The starting design is a 126-residue nanobody that sits with all three CDR loops against a largely helical surface of its target, a DUF7344 domain-containing protein from Halobacteria. Every structure and every change in binding described here is a prediction, not a measurement.

Target sequence: MVGPQEADETANTVFEILSHQRRRYALECLREYENPLPLADLADEVAVREYDASLPEISAETVKRVYLSLYHTHVPKLAAAEYVRYSQDRDTVTLRVHSEQAEHLRAQLESSRPVTN

Starting nanobody: QVQLVESGGGLVQAGGSLRLSCAASGRTDSTRSMGWFRQAQGKEREFVATINFVSDKTYYTNSVKGRFTISRDDATNTVYLQMNSLKPEDTAIYYCAAALRSGLNLYDYPEAYDYWGQGTQVTVSS

Numbering runs sequentially along each chain, not by an antibody scheme. In CDR1, R32 forms a salt bridge with target D44 and hydrogen bonds to the target backbone at L55 and I58. In CDR2, V54 rests against target A40, V63 and Y67, while D56 pairs with target K64. CDR3 residues 102 to 105 gather around target D41. This design is the first reference. Each round edits the reference and is compared with it, and only a variant that ranks better replaces it.

What does S102→G do in CDR3? The variant is predicted to bind worse. The serine lies against target A40 and D41 and hydrogen bonds to target D44 through both side chain and backbone. The glycine variant cannot be placed reliably, but losing the hydroxyl and loosening the loop are both plausible costs.

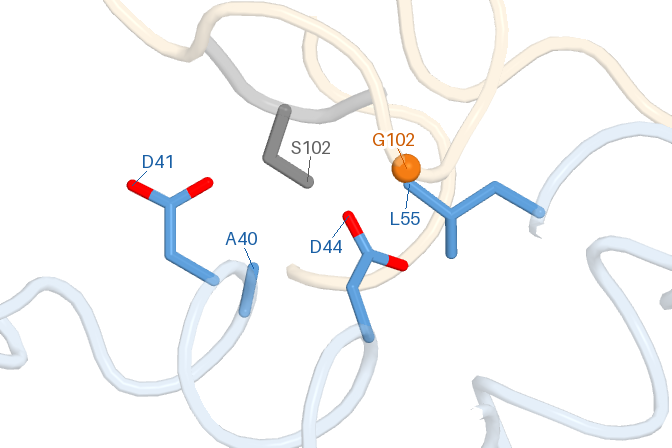
S102→G overlaid on the reference pose, with the old side chain in gray, the new residue in orange and target A40, D41, D44 and L55 in blue. Only one of the repeated predictions is pictured each time, with dashes for its possible hydrogen bonds; the description keeps to bonds found in a majority of the models.

How does L104→Y fare, further along that loop? It ranks about the same, so leucine stays. Tyrosine keeps the contacts with target Y33 and D41, reaches target L37 and hydrogen bonds to target E45. Meanwhile binder G103 loses its backbone hydrogen bond to target D41, which may offset the additions.

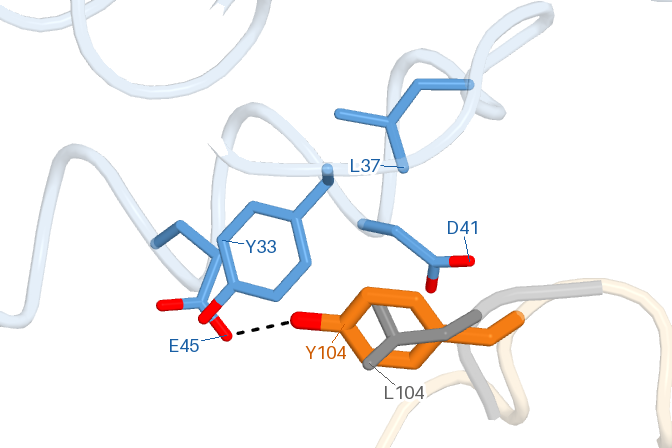
L104→Y beside target Y33, L37, D41 and E45.

What follows from T31→S + R32→H in CDR1? The pair is a predicted loss. Binder T31 only grazes target A60, whereas R32 links target D44 to the backbone of target L55 and I58. Histidine is shorter and mostly uncharged, making it the likelier cause, though the new pose is uncertain and the edits are not separated.

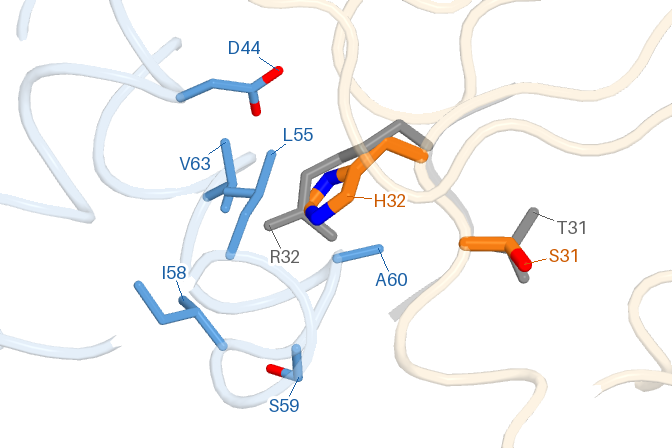
T31→S + R32→H near target D44, L55, I58 and A60.

What about R32→K + K57→R, which exchanges basic residues in CDR1 and CDR2? This design is predicted to bind far more weakly, and has no dependable pose. Lysine keeps the charge at 32 but lacks the branched guanidinium group that lets arginine bond in several directions at once. Binder K57 touches target D91 in the reference, and its share in the result is unknown.

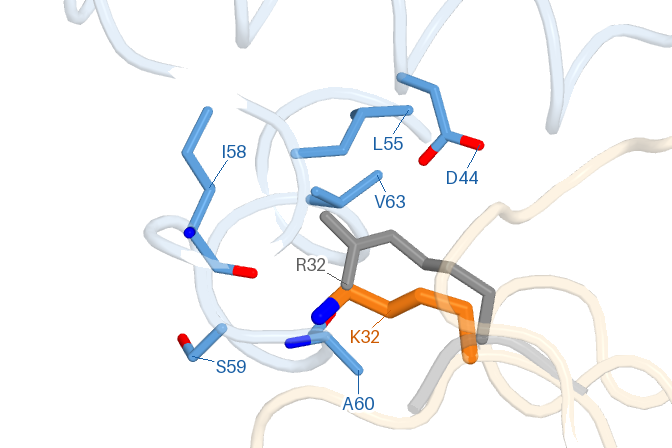
R32→K overlaid on the reference pose, with target D44, L55, I58 and V63.

How do the same positions respond to R32→L + K57→Q? The variant ranks far worse. Leucine might preserve a nonpolar contact with target V63, but its side chain can neither pair with target D44 nor donate hydrogen bonds. Glutamine also removes a positive charge near target D91. With no trustworthy pose, both explanations remain inferences.

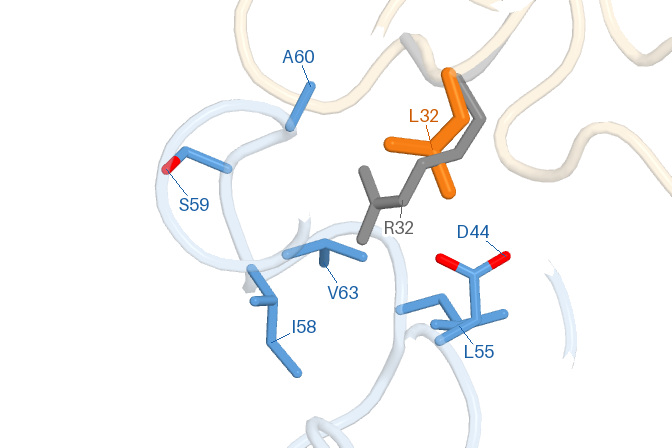
R32→L overlaid on the reference pose, among target D44, L55, I58 and V63.

What happens with R32→H + L104→Y? The combination is expected to reduce affinity, and its placement is unclear. Since the tyrosine alone makes little difference, suspicion falls on histidine, which probably cannot span the distance from target D44 to the backbone at target L55 and I58.

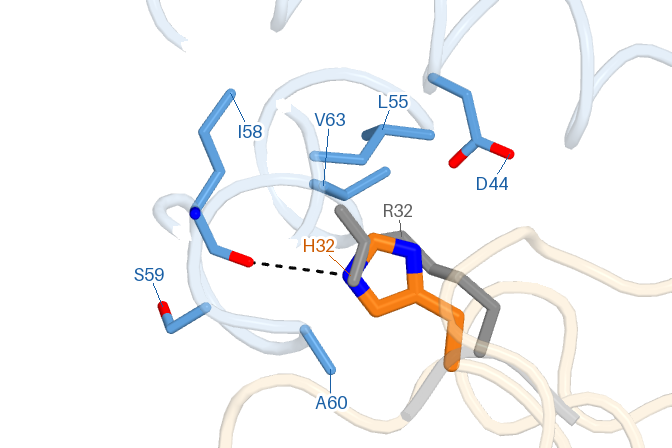
R32→H facing target D44, L55 and I58.

What is the effect of S102→K + N105→R in CDR3? Binding is predicted to be weaker. Positive charges might seem suited to target D41 and D44, but the original small residues make close hydrogen bonds there, and binder N105 also bonds to the backbone of target P36. Long side chains may disrupt that fit, although no reliable structure shows how.

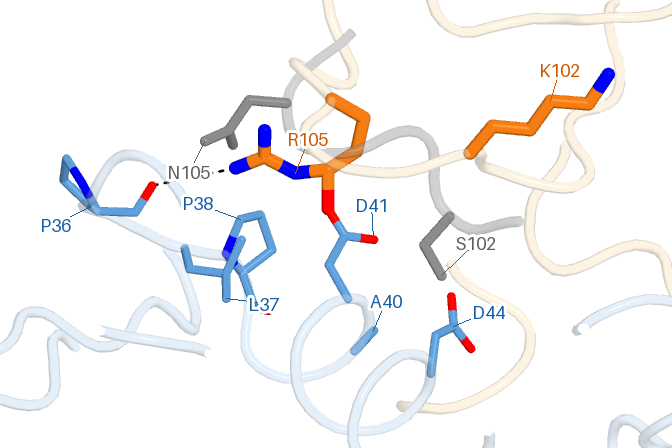
S102→K + N105→R with target P36, P38, A40, D41 and D44.

Where does D29→N + S102→Y land? It ranks worse, with its pose unresolved. Binder D29 meets target A60 through a hydrogen bond between backbones, which asparagine could in principle keep. The bulky ring at 102 is the more suspect change, since it may crowd the place where serine bonds to target D44.

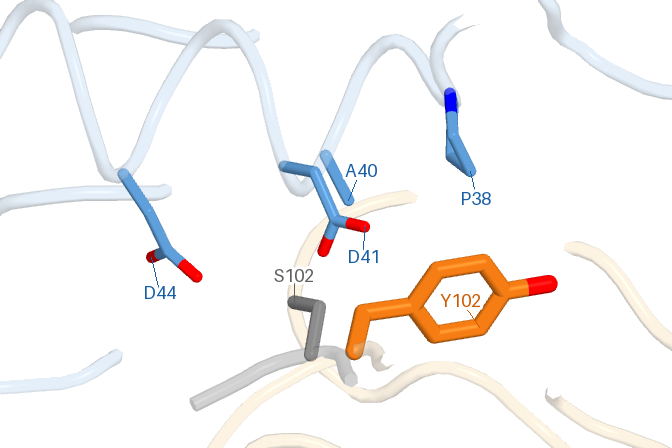
S102→Y beside target P38, A40, D41 and D44.

What does S30→D bring to CDR1? It brings a predicted loss. Serine leans on target P56 and hydrogen bonds to its backbone. The variant's contacts are uncertain, but aspartate would put a negative charge, with no hydrogen to donate, beside a backbone carbonyl oxygen.

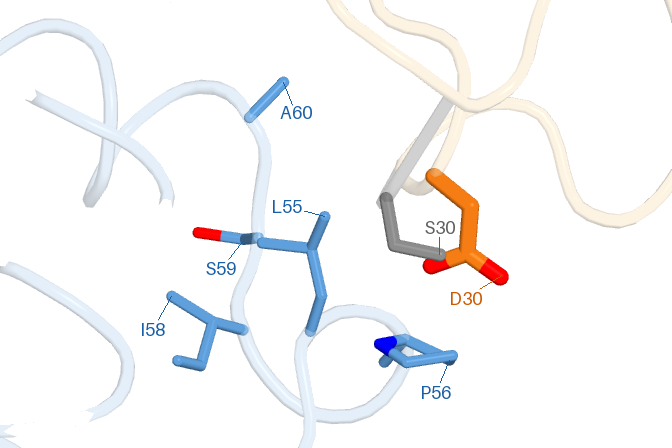
S30→D near target L55, P56 and I58.

Does L104→I alter the ranking? Predicted binding is essentially unchanged, and the reference stays. Isoleucine lies against target P38 instead of Y33 and D41, and the backbone hydrogen bond to target D41 disappears, as does the bond from binder N105 to target P36. The contacts do not explain why these losses cost so little.

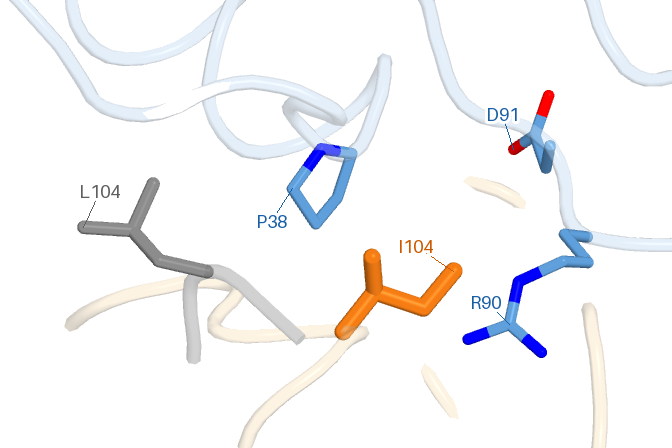
L104→I with target P38, R90 and D91, the old binder overlaid on the new pose.

How does S102→N compare? It is predicted to bind more tightly and becomes the reference. Asparagine retains serine's hydrogen bonds to target D44, fits more closely against that residue and adds a hydrogen bond to the backbone of target A40. Its compact amide seems to reach both partners, apparently outweighing the loss of the bond from binder S30 to target P56.

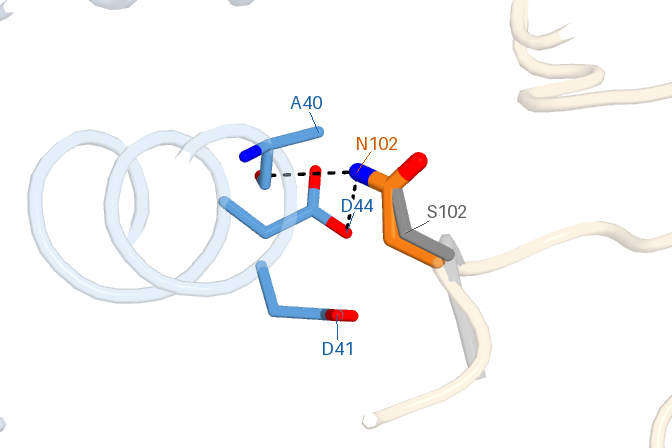
S102→N against target A40, D41 and D44.

With N102 carried forward, what does V54→I + N105→R do? The result is a large predicted loss. Isoleucine adds target A60 to valine's contacts, but arginine only brushes target P38 and D41 and gives up asparagine's bond to the target P36 backbone. CDR1 loosens too: D29, S30 and R32 lose contacts with target A60, P56 and L55, respectively. A new salt bridge from binder D108 to target R90 evidently does not compensate for what looks like a shift across the interface.

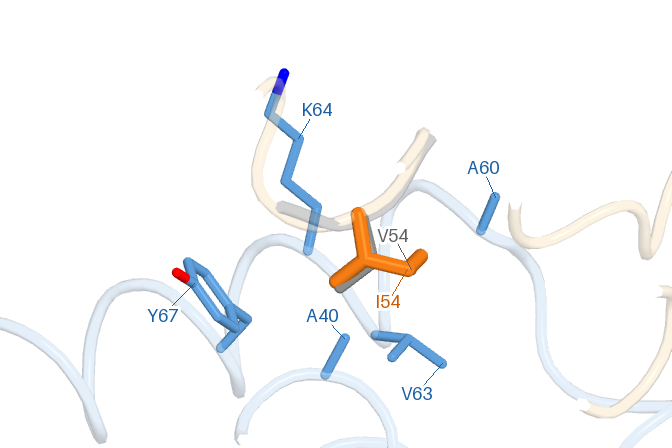
V54→I among target A40, A60, V63, K64 and Y67.

And V54→I + S55→V, both in CDR2? This pair ranks better, and both edits join the reference. I54 keeps target A40, V63 and Y67 and extends to target A60 and K64, while V55 offers a nonpolar side chain to the ring of target Y67. Binder S30 now bonds to the backbone of target P56 and I58, and binder L100 meets target P56, although binder K57 leaves target D91. Fuller coverage of a nonpolar patch is a plausible reason, but neither edit can be credited alone. Because I54 appears in both rounds, the previous loss probably involves R105.

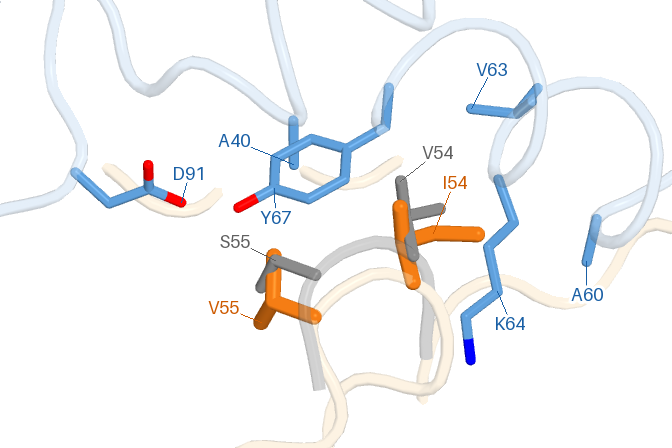
V54→I + S55→V with target A40, A60, V63, K64, Y67 and D91.

What comes of R27→W + R101→K? The design is predicted to bind far worse and cannot be positioned with confidence. In the reference, R27 of CDR1 has no stable target contact, and R101 of CDR3 lies against target L55. Those modest contacts do not account for the size of the loss or show which edit causes it.

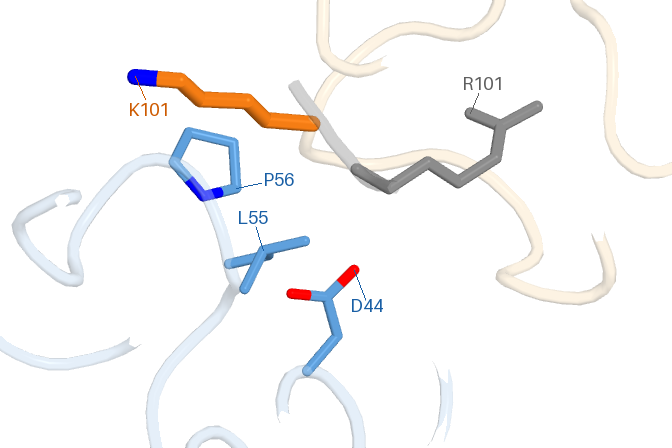
R101→K near target D44, L55 and P56.

How does the design take F53→L + N102→P? It ranks far worse, with no settled pose. F53 in CDR2 only skims target K64, but binder N102 is closely bonded to target A40 and D44. Proline has neither a polar side chain nor a backbone NH and constrains the loop, so it probably dismantles that network. A contribution from losing the phenylalanine cannot be excluded.

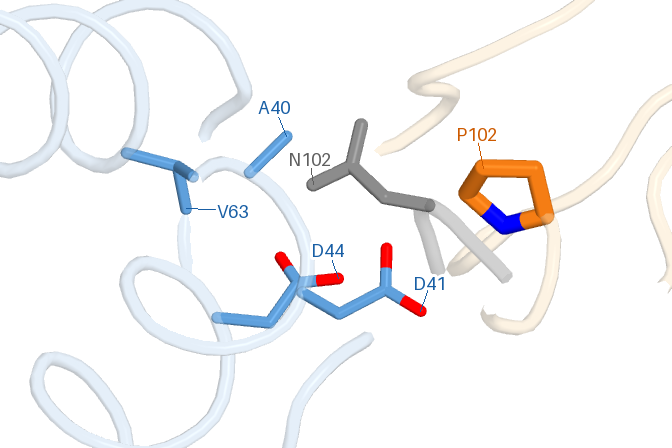
N102→P overlaid on the reference pose, with target A40, D41, D44 and V63.

What does L100→V + G103→K do in CDR3? It is expected to enhance affinity, and both edits are carried forward. Valine keeps leucine's contact with target P56. Lysine makes only a glancing contact with target D41, where glycine has a backbone hydrogen bond. A positive charge near this acidic surface may help, but the contacts do not explain the gain and neither edit is tested alone.

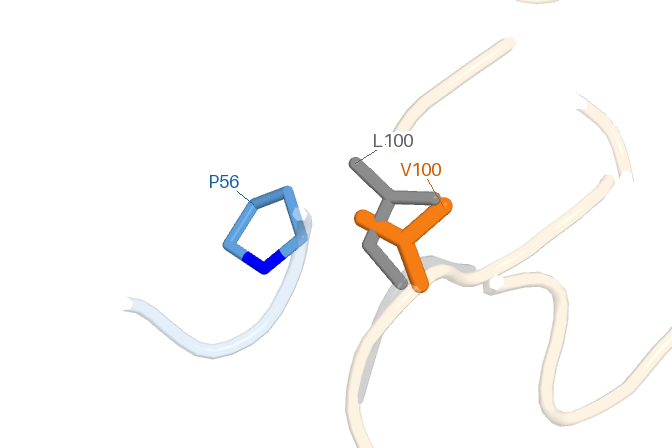
L100→V beside target P56.

What is the outcome of D29→K + R32→Y in CDR1? Binding is predicted to be far weaker, and the geometry is uncertain. Tyrosine cannot reproduce arginine's salt bridge to target D44 and is unlikely to bond to both target L55 and I58. Reversing the charge at binder position 29, beside target A60, may add to the cost.

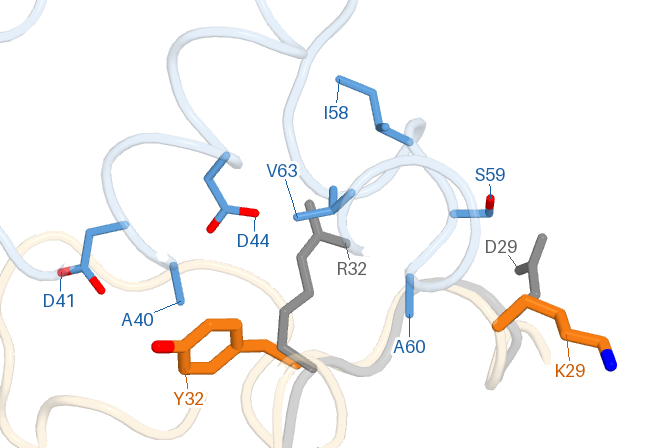
D29→K + R32→Y overlaid on the reference pose, near target D44, I58, A60 and V63.

What does R32→K do by itself? It ranks far worse, so arginine stays. No reliable pose emerges, but this isolated edit indicates that positive charge is not enough. Arginine's reach and spread of donors appear necessary to engage target D44 and the backbone of target L55 and I58 together.

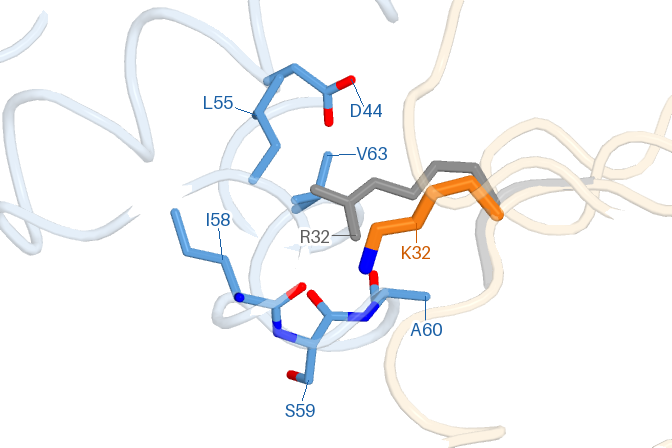
R32→K overlaid on the reference pose, facing target D44, L55 and I58.

The best design overall carries V54→I + S55→V + L100→V + S102→N + G103→K. It is predicted to bind far better than the start, and its interface is modelled with confidence.

Final nanobody: QVQLVESGGGLVQAGGSLRLSCAASGRTDSTRSMGWFRQAQGKEREFVATINFIVDKTYYTNSVKGRFTISRDDATNTVYLQMNSLKPEDTAIYYCAAAVRNKLNLYDYPEAYDYWGQGTQVTVSS

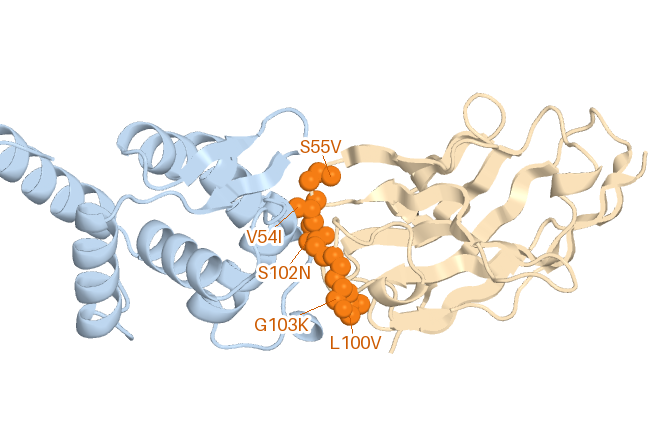
The final complex, with the target in pale blue, the binder in pale orange and the side chains that differ from the start as orange spheres.

Against this target, the predictions favor well-placed hydrogen bonds around target D44 alongside nonpolar contact near target V63 and Y67. Binder position 32 calls for arginine, since every variant with histidine, lysine, leucine or tyrosine there ranks lower. Position 102 suits a compact polar residue, with asparagine ahead of serine. In CDR2, isoleucine at 54 and valine at 55 are favored together, next to the salt bridge from D56 to target K64. Serine is preferred over aspartate at binder position 30, where it faces the target backbone. V100 and K103 are favored as a pair, while position 104 accepts leucine, isoleucine or tyrosine about equally in the starting design.

The predictions argue against replacing R32 or putting glycine at 102. Less directly, because the evidence comes from paired edits, they also discourage bulky residues or proline at 102, arginine at 105, and R27→W + R101→K. At the key polar positions, the length and hydrogen-bonding geometry of a side chain appear to matter beyond simply matching the target's charge.